User: The target is a DUF2007 domain-containing protein from Bacillota, possibly just one domain of it: MWTVVYIAPNRNVAESLKTVLASEGLLVMLRPIGVPHLGEFGAVEILVPESEVEEAMEILNSSVR

The starting antibody Fv has these heavy and light variable domains: VH: EVQLVQSGAEVKKPGSSVKVSCKASGGIFSNYAISWVRQAPGQGLEWMGAIILWYGTTNYAQKFQGRVTITADESTSTAYMELSSLRSEDTAVYYCARFVLTPEEDGYWGQGTLVTVSS VL: NFMLTQPHSVSESPGKTVTISCTRSSGSIRSRLVQWYQQRPGSAPTTVIYEYTKRPSGVPDRFSGSIDSSSNSASLTISGLKTEDEADYYCQSVDGSTKAHVFGGGTKLTVL

Computed backbone of the complex, before any changes:
């Protein structure tokens, strides 16, 4: 079962966050949401398998400067 | 299409350091995760560490923790791996590799950099 | 942490099919993605399978990846073997606890 762990404002941010998760070996799906009129400019959901939600959110919540 | 081009071969003395570069062309550099992988003569692939450019996060293999530093310069689209306190067993080919999200036929592995550690 | 175990070598005749196994020692093979790399002698590795089963552009469809939960393994299958397929093959996954990338020991494929 796929679970949304983050809603990216656009596809570029979504692809970057997919890279973050996938480089740690997590399976990730991107799902554009909402209004179909903007295509790649609309928000994008980031989904992982339900068993991976806690780890995915921990990874995405990490802050490195 | 993405290409990873590494710096040239180096000969180093024991106790010194080496810094290998990996320049990316094509794509959006900040979207990359770049691993460093080495291969001693006649041996398999050994992961050293990686940098996730979006956050600037680095992860190192425990074996190399304290000796390896991975950095990047977004203005030049270049990642670096520095290995200190070199020993003869560090003689290897060092590769950079981009994590594959939407793969193209080439450009996901650098050509390799031979580092020879000898006195 | 875990190991990925591959057979040391495999061989098969041109035109035949070979399967290279990659067995995970602890934790599920399904918990982290598996990639496969080909390395011809004297060359850098190239990616032939990513995300368990996907082929990069330019990799022939005779290369396929699979997983088997019962044996806790991933497999690379090469059908229609050609002499150009002679290479070392490595599987790779990630240890979620340490975030380290783990390579299998490598398999030398000989096409006789």
């Amino acid at each position: 079962m796929w679970t949304v762990v983050y809603i990216a404002p656009n596809r570029n941010v979504a692809e970057s966050l997919k890279t973050v998760l996938a480089s740690e070996g997590l399976l990730v799906m991107l799902r554009p949401i909402g209004v179909p009129h903007l295509g790649e400019f609309g928000a994008v959901e980031i989904l992982v398998p339900e068993s991976e939600v806690e780890e995915a959110m921990e990874i995405l919540n990490s802050s490195v400067r | 299409e993405v290409q990873l081009v590494q710096s040239g071969a180096e000969v180093k003395k024991p106790g010194s350091s080496v810094k290998v570069s990996c320049k990316a062309s094509g794509g959006i550099f900040s979207n990359y995760a770049i691993s460093w992988v080495r291969q001693a003569p006649g041996q398999g692939l050994e992961w050293m560490g990686a940098i996730i450019l979006w956050y600037g996060t680095t992860n190192y293999a425990q074996k190399f923790q304290g000796r390896v530093t991975i950095t990047a310069d977004e203005s030049t689209s270049t990642a670096y791996m520095e290995l200190s306190s070199l020993r003869s067993e560090d003689t290897a080919v060092y590769y950079c590799a981009r994590f594959v999200l939407t793969p193209e036929e080439d450009g996901y592995w650098g050509q390799g950099t031979l580092v020879t550690v000898s006195s | 942490n875990f190991m990925l175990t591959q057979p040391h070598s495999v061989s098969e005749s041109p035109g035949k099919t070979v399967t290279i196994s990659c067995t995970r020692s602890s934790g599920s093979i399904r918990s982290r993605l598996v990639q496969w790399y080909q390395q011809r002698p004297g060359s850098a590795p190239t990616t032939v399978i990513y995300e368990y089963t996907k082929r990069p552009s330019g990799v022939p469809d005779r290369f396929s990846g699979s997983i088997d939960s019962s044996s806790n393994s991933a497999s690379l299958t090469i059908s229609g073997l050609k002499t150009e397929d002679e290479a070392d093959y490595y599987c790779q996954s990630v240890d979620g606890s340490t975030k380290a990338h783990v390579f299998g020991g490598g398999t030398k494929l000989t096409v006789l």

Where do they meet?

Reply: The heavy chain lies along a target helix, covering Ser16, Leu17, Thr19, Val20 and Ser23. The light chain meets the helix's end at Glu24, the following loop from Gly25 to Leu27, and the target's acidic Glu52 and Glu55. Numbering is sequential along each chain. All structures and binding effects here are computed predictions, not measurements.

User: What does changing light arginine 32 to isoleucine do?

Reply: In CDR-L1, Arg32 hydrogen-bonds to the target's Glu24 backbone, rests against Gly25 and Leu26, and forms salt bridges with Glu52 and Glu55. The variant ranks worse, so arginine stays. No reliable pose emerges, but a hydrocarbon side chain probably suits this acidic patch poorly.

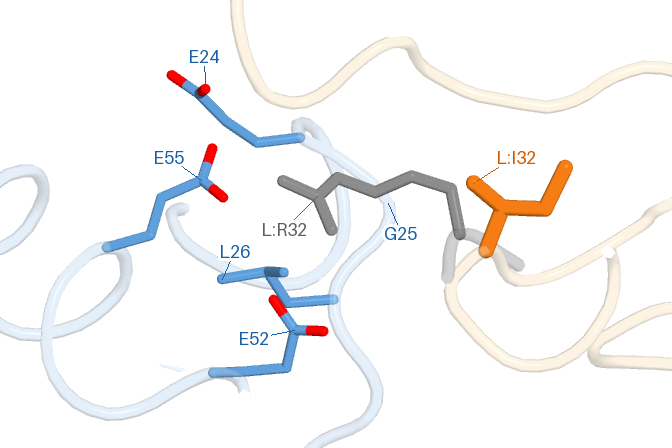
Light arginine 32 (gray) to isoleucine (orange), overlaid on the earlier pose, with target Glu24, Gly25, Leu26, Glu52 and Glu55 in blue. Only one of the repeated predictions is pictured each time, with dashes for its possible hydrogen bonds; some don't hold up in repeat predictions, and the text doesn't count them.

User: And light leucine 33 to alanine?

Reply: Leu33 touches target Gly25, Leu26 and Leu27, and shares a backbone hydrogen bond with Gly25. This is a predicted gain, and the variant becomes the parent sequence, against which changes are compared. Alanine touches only Gly25 and keeps the bond, suggesting that backbone pairing matters more here than bulk.

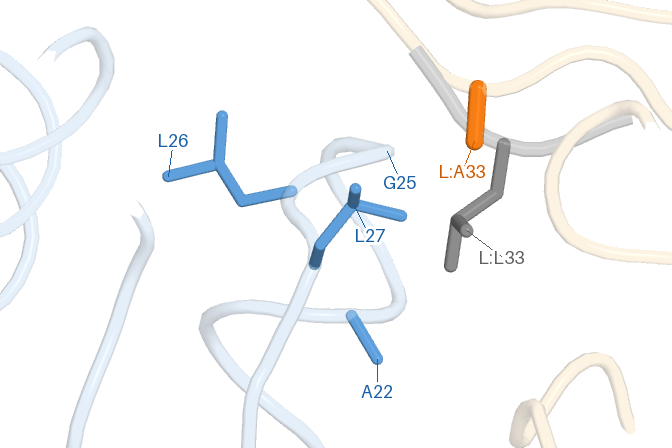
Light leucine 33 to alanine, beside target Gly25, Leu26 and Leu27.

User: What about heavy alanine 33 to tyrosine?

Reply: This CDR-H1 alanine grazes target Thr19 and Ser23. The variant is expected to be a weaker binder. Tyrosine lies against Ser23, but its ring may be too large so near the helix.

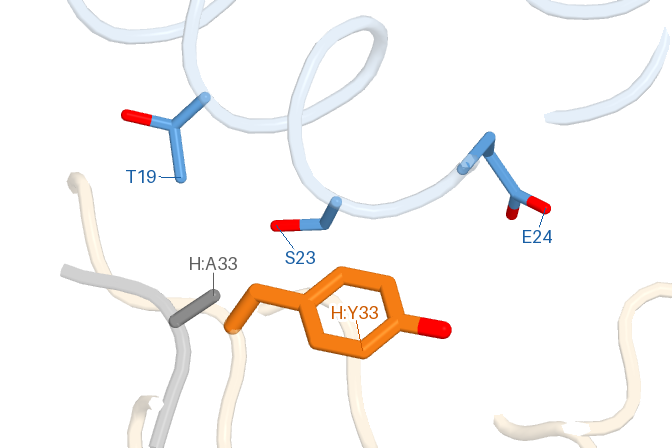
Heavy alanine 33 to tyrosine, near target Thr19, Ser23 and Glu24.

User: Heavy leucine 53 to valine?

Reply: Leu53, in CDR-H2, makes no lasting contact with the target. The variant ranks better and becomes the parent sequence. Valine makes none either, so contacts do not explain the result.

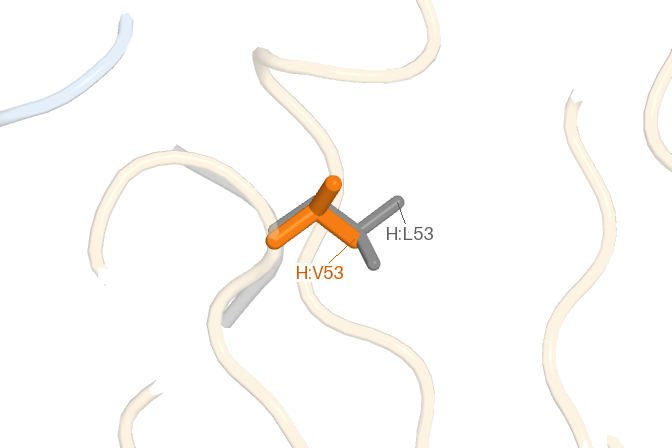
Heavy leucine 53 to valine, with no target residue close enough to draw.

User: How does light lysine 99 to tyrosine fare?

Reply: Lys99, in CDR-L3, lies against target Glu24 and forms a salt bridge with it. The predicted loss is large. The variant cannot be placed with confidence, though losing the charge pair is a plausible cause.

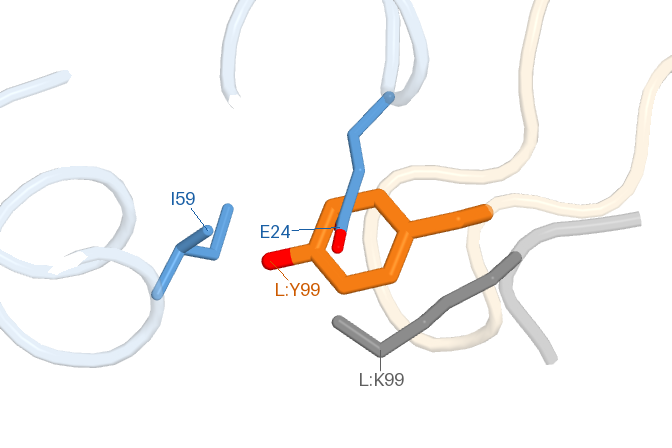
Light lysine 99 to tyrosine, overlaid on the earlier pose, with target Glu24 and Ile59.

User: And light tyrosine 52 to leucine?

Reply: Tyr52, in CDR-L2, rests on target Leu27. By the model, this variant is far less likely to bind. Leucine still reaches Leu27, but contacts shift elsewhere. Heavy Ile52 gains target Ser23 and light Arg32 pairs with target Glu52, while heavy Tyr55 loses target Leu17 and light Ala33 loses its packing against target Gly25. The ring may help set how the antibody sits.

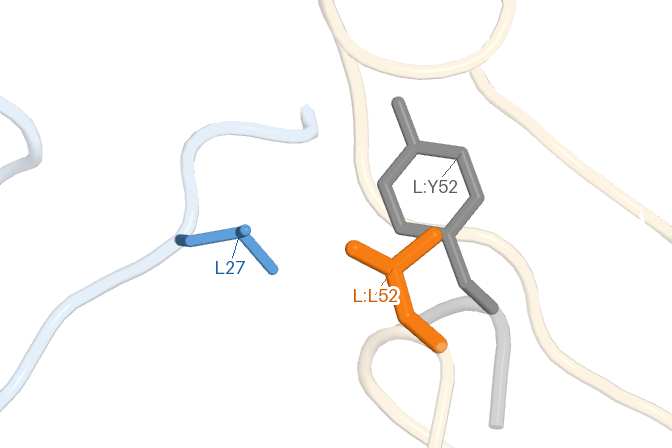
Light tyrosine 52 to leucine, beside target Leu27.

User: What about its neighbor, light glutamate 51 to leucine?

Reply: Glu51 also touches target Leu27. The variant ranks far worse. Leucine keeps that contact and would seem a natural hydrophobic partner, so the contacts leave this unexplained.

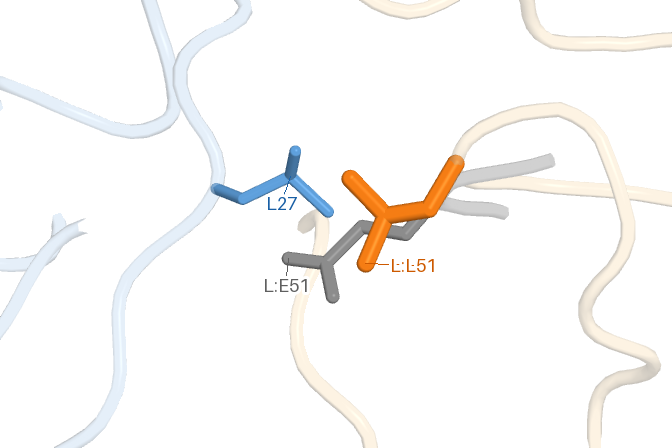
Light glutamate 51 to leucine, beside target Leu27.

User: Heavy alanine 33 to asparagine?

Reply: The alanine only brushes target Thr19 and Ser23. Replacing it brings a large predicted loss. Asparagine hydrogen-bonds to Ser23, while light Tyr52 loses touch with target Leu27. Since tyrosine also ranks below alanine here, the position probably has little spare room, even for a group that adds a hydrogen bond.

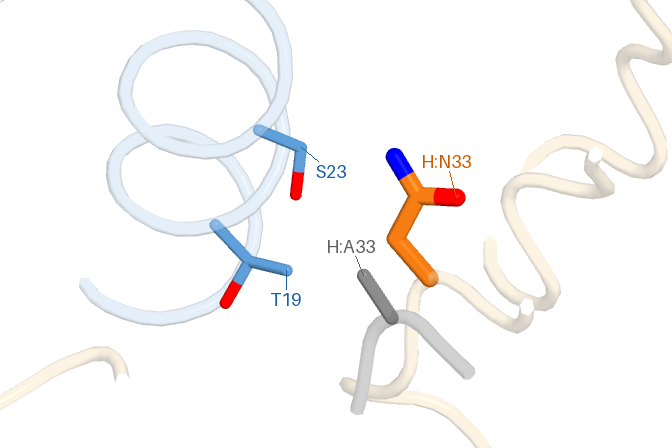
Heavy alanine 33 to asparagine, near target Thr19 and Ser23.

User: What happens with light arginine 32 to asparagine?

Reply: In the parent sequence, Arg32 bonds to the target's Glu24 backbone, touches Gly25 and Leu26, and pairs with Glu55. A much weaker binder is expected, and its pose is uncertain. Asparagine is polar but, like isoleucine, short and neutral, which points to a need for reach and positive charge.

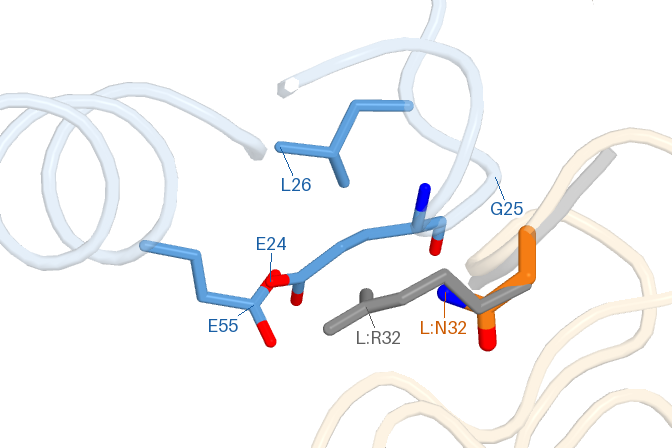
Light arginine 32 to asparagine, overlaid on the earlier pose, with target Glu24, Gly25, Leu26 and Glu55.

User: And light serine 31 to arginine?

Reply: This CDR-L1 serine skims target Gly25 and Leu26. The variant ranks about the same, so serine stays. Arginine forms salt bridges with target Glu52 and Glu55, and light Arg32 gains one with Glu52. The cost of shedding water and fixing a flexible side chain may offset these extra pairs.

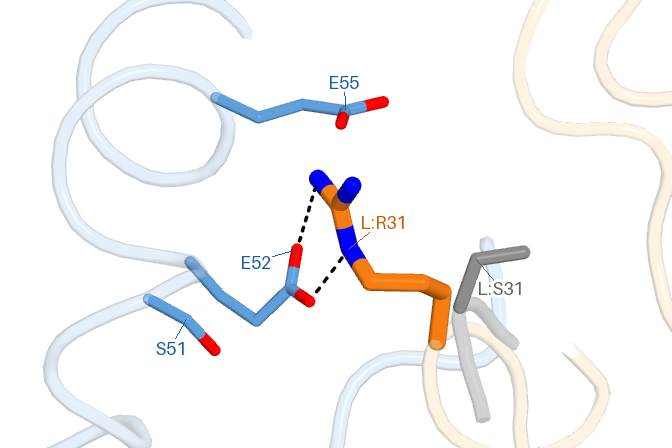
Light serine 31 to arginine, near target Ser51, Glu52 and Glu55.

User: Light glutamate 51 to lysine?

Reply: Glu51 sits against target Leu27. Reversing its charge makes binding far less likely, by the model. Lysine preserves the contact, as leucine does, so the cause is unclear. The glutamate's charge might support the antibody's own loop structure.

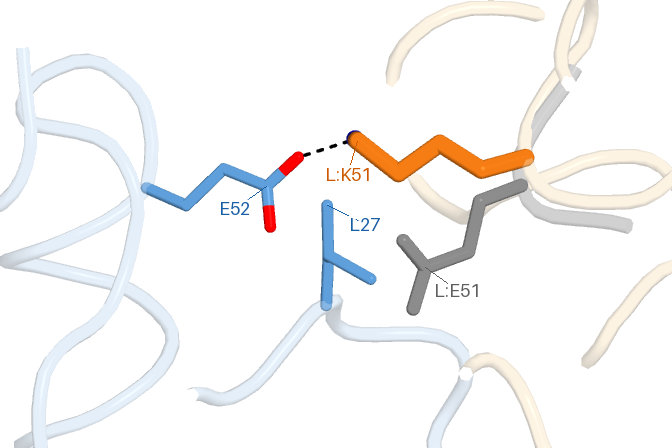
Light glutamate 51 to lysine, with the earlier binder overlaid on the new pose, near target Leu27 and Glu52.

User: How about light valine 94 to histidine?

Reply: Val94, in CDR-L3, nestles against target Glu24. The variant ranks far worse. It has no dependable pose, but the larger, polar ring may not fit the valine's space.

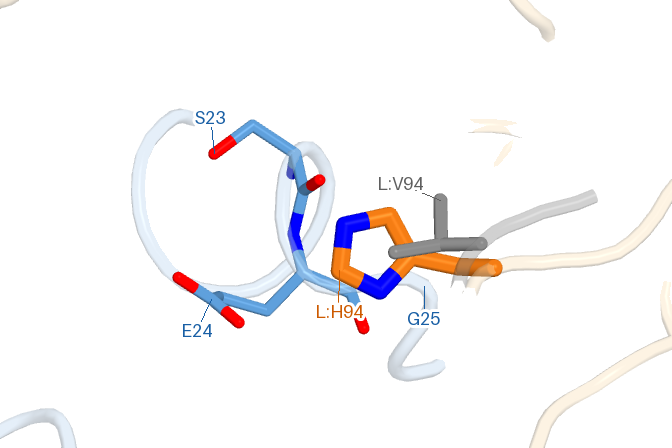
Light valine 94 to histidine, near target Ser23, Glu24 and Gly25.

User: And heavy leucine 101 to histidine?

Reply: Leu101, in CDR-H3, touches target Thr19 and makes a backbone hydrogen bond to target Lys18. Predicted binding is essentially unchanged, and leucine stays. Histidine lies against the target's Lys18 and Ala22 and hydrogen-bonds to Thr19, apparently an even trade.

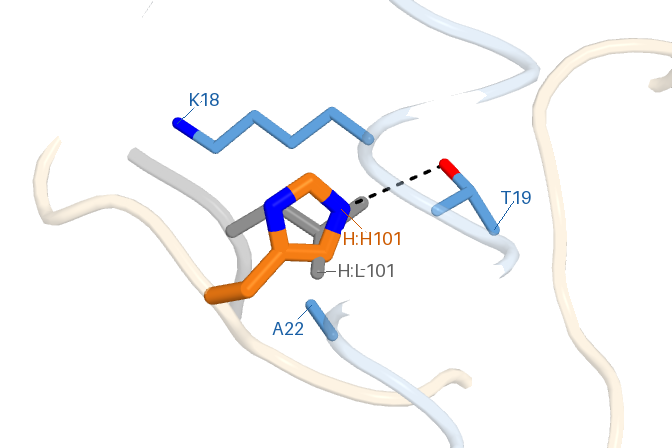
Heavy leucine 101 to histidine, beside target Lys18, Thr19 and Ala22.

User: What of light histidine 101 to leucine?

Reply: This CDR-L3 histidine hydrogen-bonds to the backbone of target Ser23. The change gives a large predicted loss. The pose is unresolved, but leucine's side chain cannot make that bond, which probably contributes.

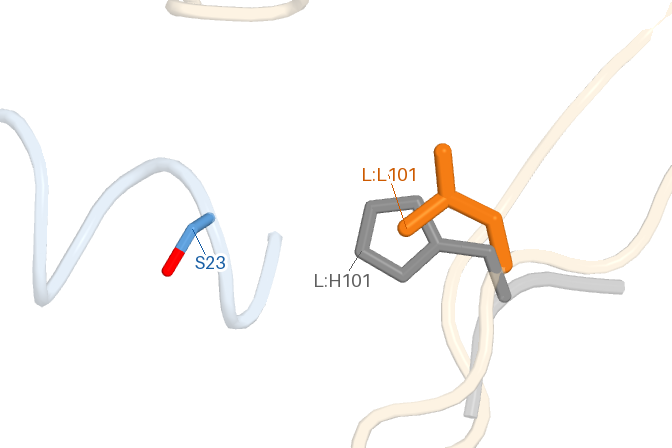
Light histidine 101 to leucine, near target Ser23.

User: And light histidine 101 to lysine?

Reply: The histidine's partner is again the target's Ser23 backbone. The variant ranks worse, so histidine stays. Lysine keeps the bond, but heavy Ile52 loses contact with target Val20. Donating a hydrogen bond seems to be only part of the job, and the ring's shape may matter too.

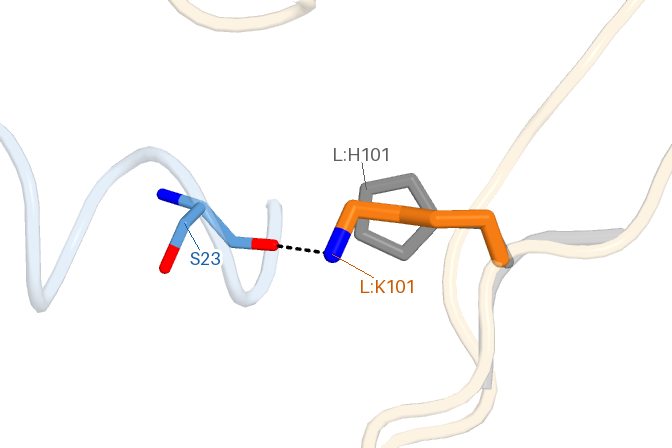
Light histidine 101 to lysine, near target Ser23.

User: Heavy asparagine 31 to tryptophan?

Reply: In the parent sequence, this CDR-H1 asparagine makes a backbone hydrogen bond to target Thr19. The variant is expected to be a stronger binder and becomes the parent sequence. Tryptophan keeps that bond, spreads over target Arg11, Asn12 and Glu15, and hydrogen-bonds to Asn12. Covering more of the helix probably outweighs the contact lost between light Tyr52 and target Leu27.

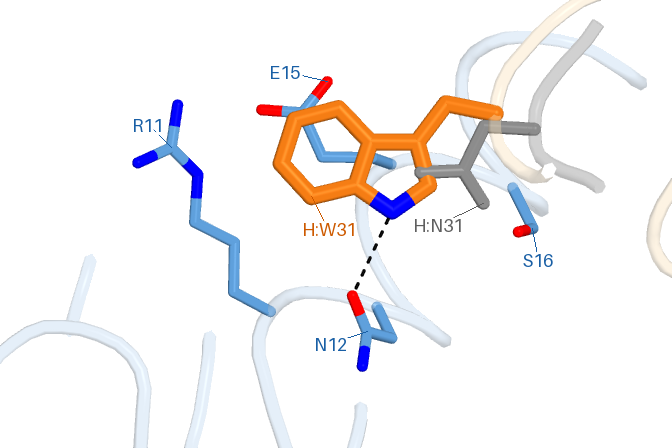
Heavy asparagine 31 to tryptophan, beside target Arg11, Asn12, Glu15 and Ser16.

User: What about light arginine 32 to lysine?

Reply: Arg32 still meets the target's Glu24 backbone, Gly25, Leu26 and Glu55. The two designs rank about level, and arginine stays. Lysine keeps all but the Leu26 contact, while light Ala33 loses its packing against target Gly25. Set beside isoleucine and asparagine, this suggests that a long, positive side chain is what counts.

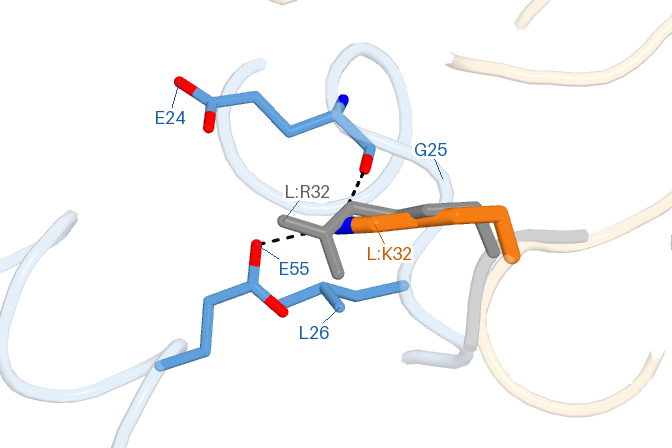
Light arginine 32 to lysine, beside target Glu24, Gly25, Leu26 and Glu55.

User: Which design ranks best overall?

Reply: It combines light leucine 33 to alanine, heavy leucine 53 to valine and heavy asparagine 31 to tryptophan: VH: EVQLVQSGAEVKKPGSSVKVSCKASGGIFSWYAISWVRQAPGQGLEWMGAIIVWYGTTNYAQKFQGRVTITADESTSTAYMELSSLRSEDTAVYYCARFVLTPEEDGYWGQGTLVTVSS VL: NFMLTQPHSVSESPGKTVTISCTRSSGSIRSRAVQWYQQRPGSAPTTVIYEYTKRPSGVPDRFSGSIDSSSNSASLTISGLKTEDEADYYCQSVDGSTKAHVFGGGTKLTVL

It ranks far better than the start, and its interface is predicted with confidence.

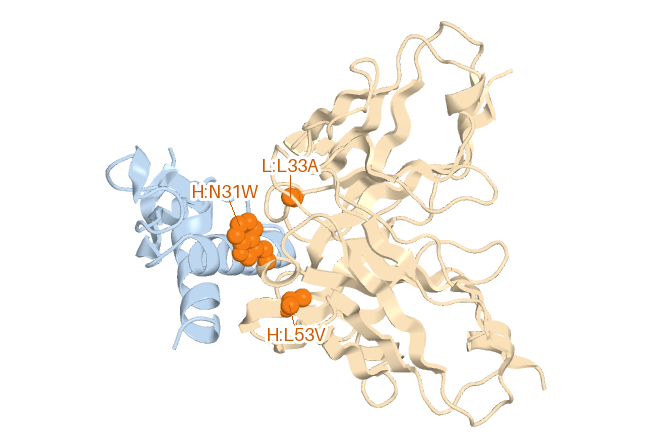
The whole final complex, with the target pale blue, the binder pale orange and side chains that differ from the start as orange spheres.

User: So what does this target want from a binder?

Reply: The predictions favor positive charge facing the target's glutamates: arginine or lysine at light 32 for Glu55, and lysine at light 99 for Glu24. Around the helix's end, they favor light His101 bonding to the target backbone, compact light Val94, and small light Ala33 against target Gly25. Along the helix, they favor broad hydrophobic side chains, with heavy Trp31 extending the surface covered by heavy Ile52, Trp54 and Tyr55. Heavy Val53, light Glu51 and light Tyr52 are also preferred, for less evident reasons.

They argue against removing either positive charge, enlarging heavy Ala33 or light Val94, and assuming that an added hydrogen bond or salt bridge will improve a design.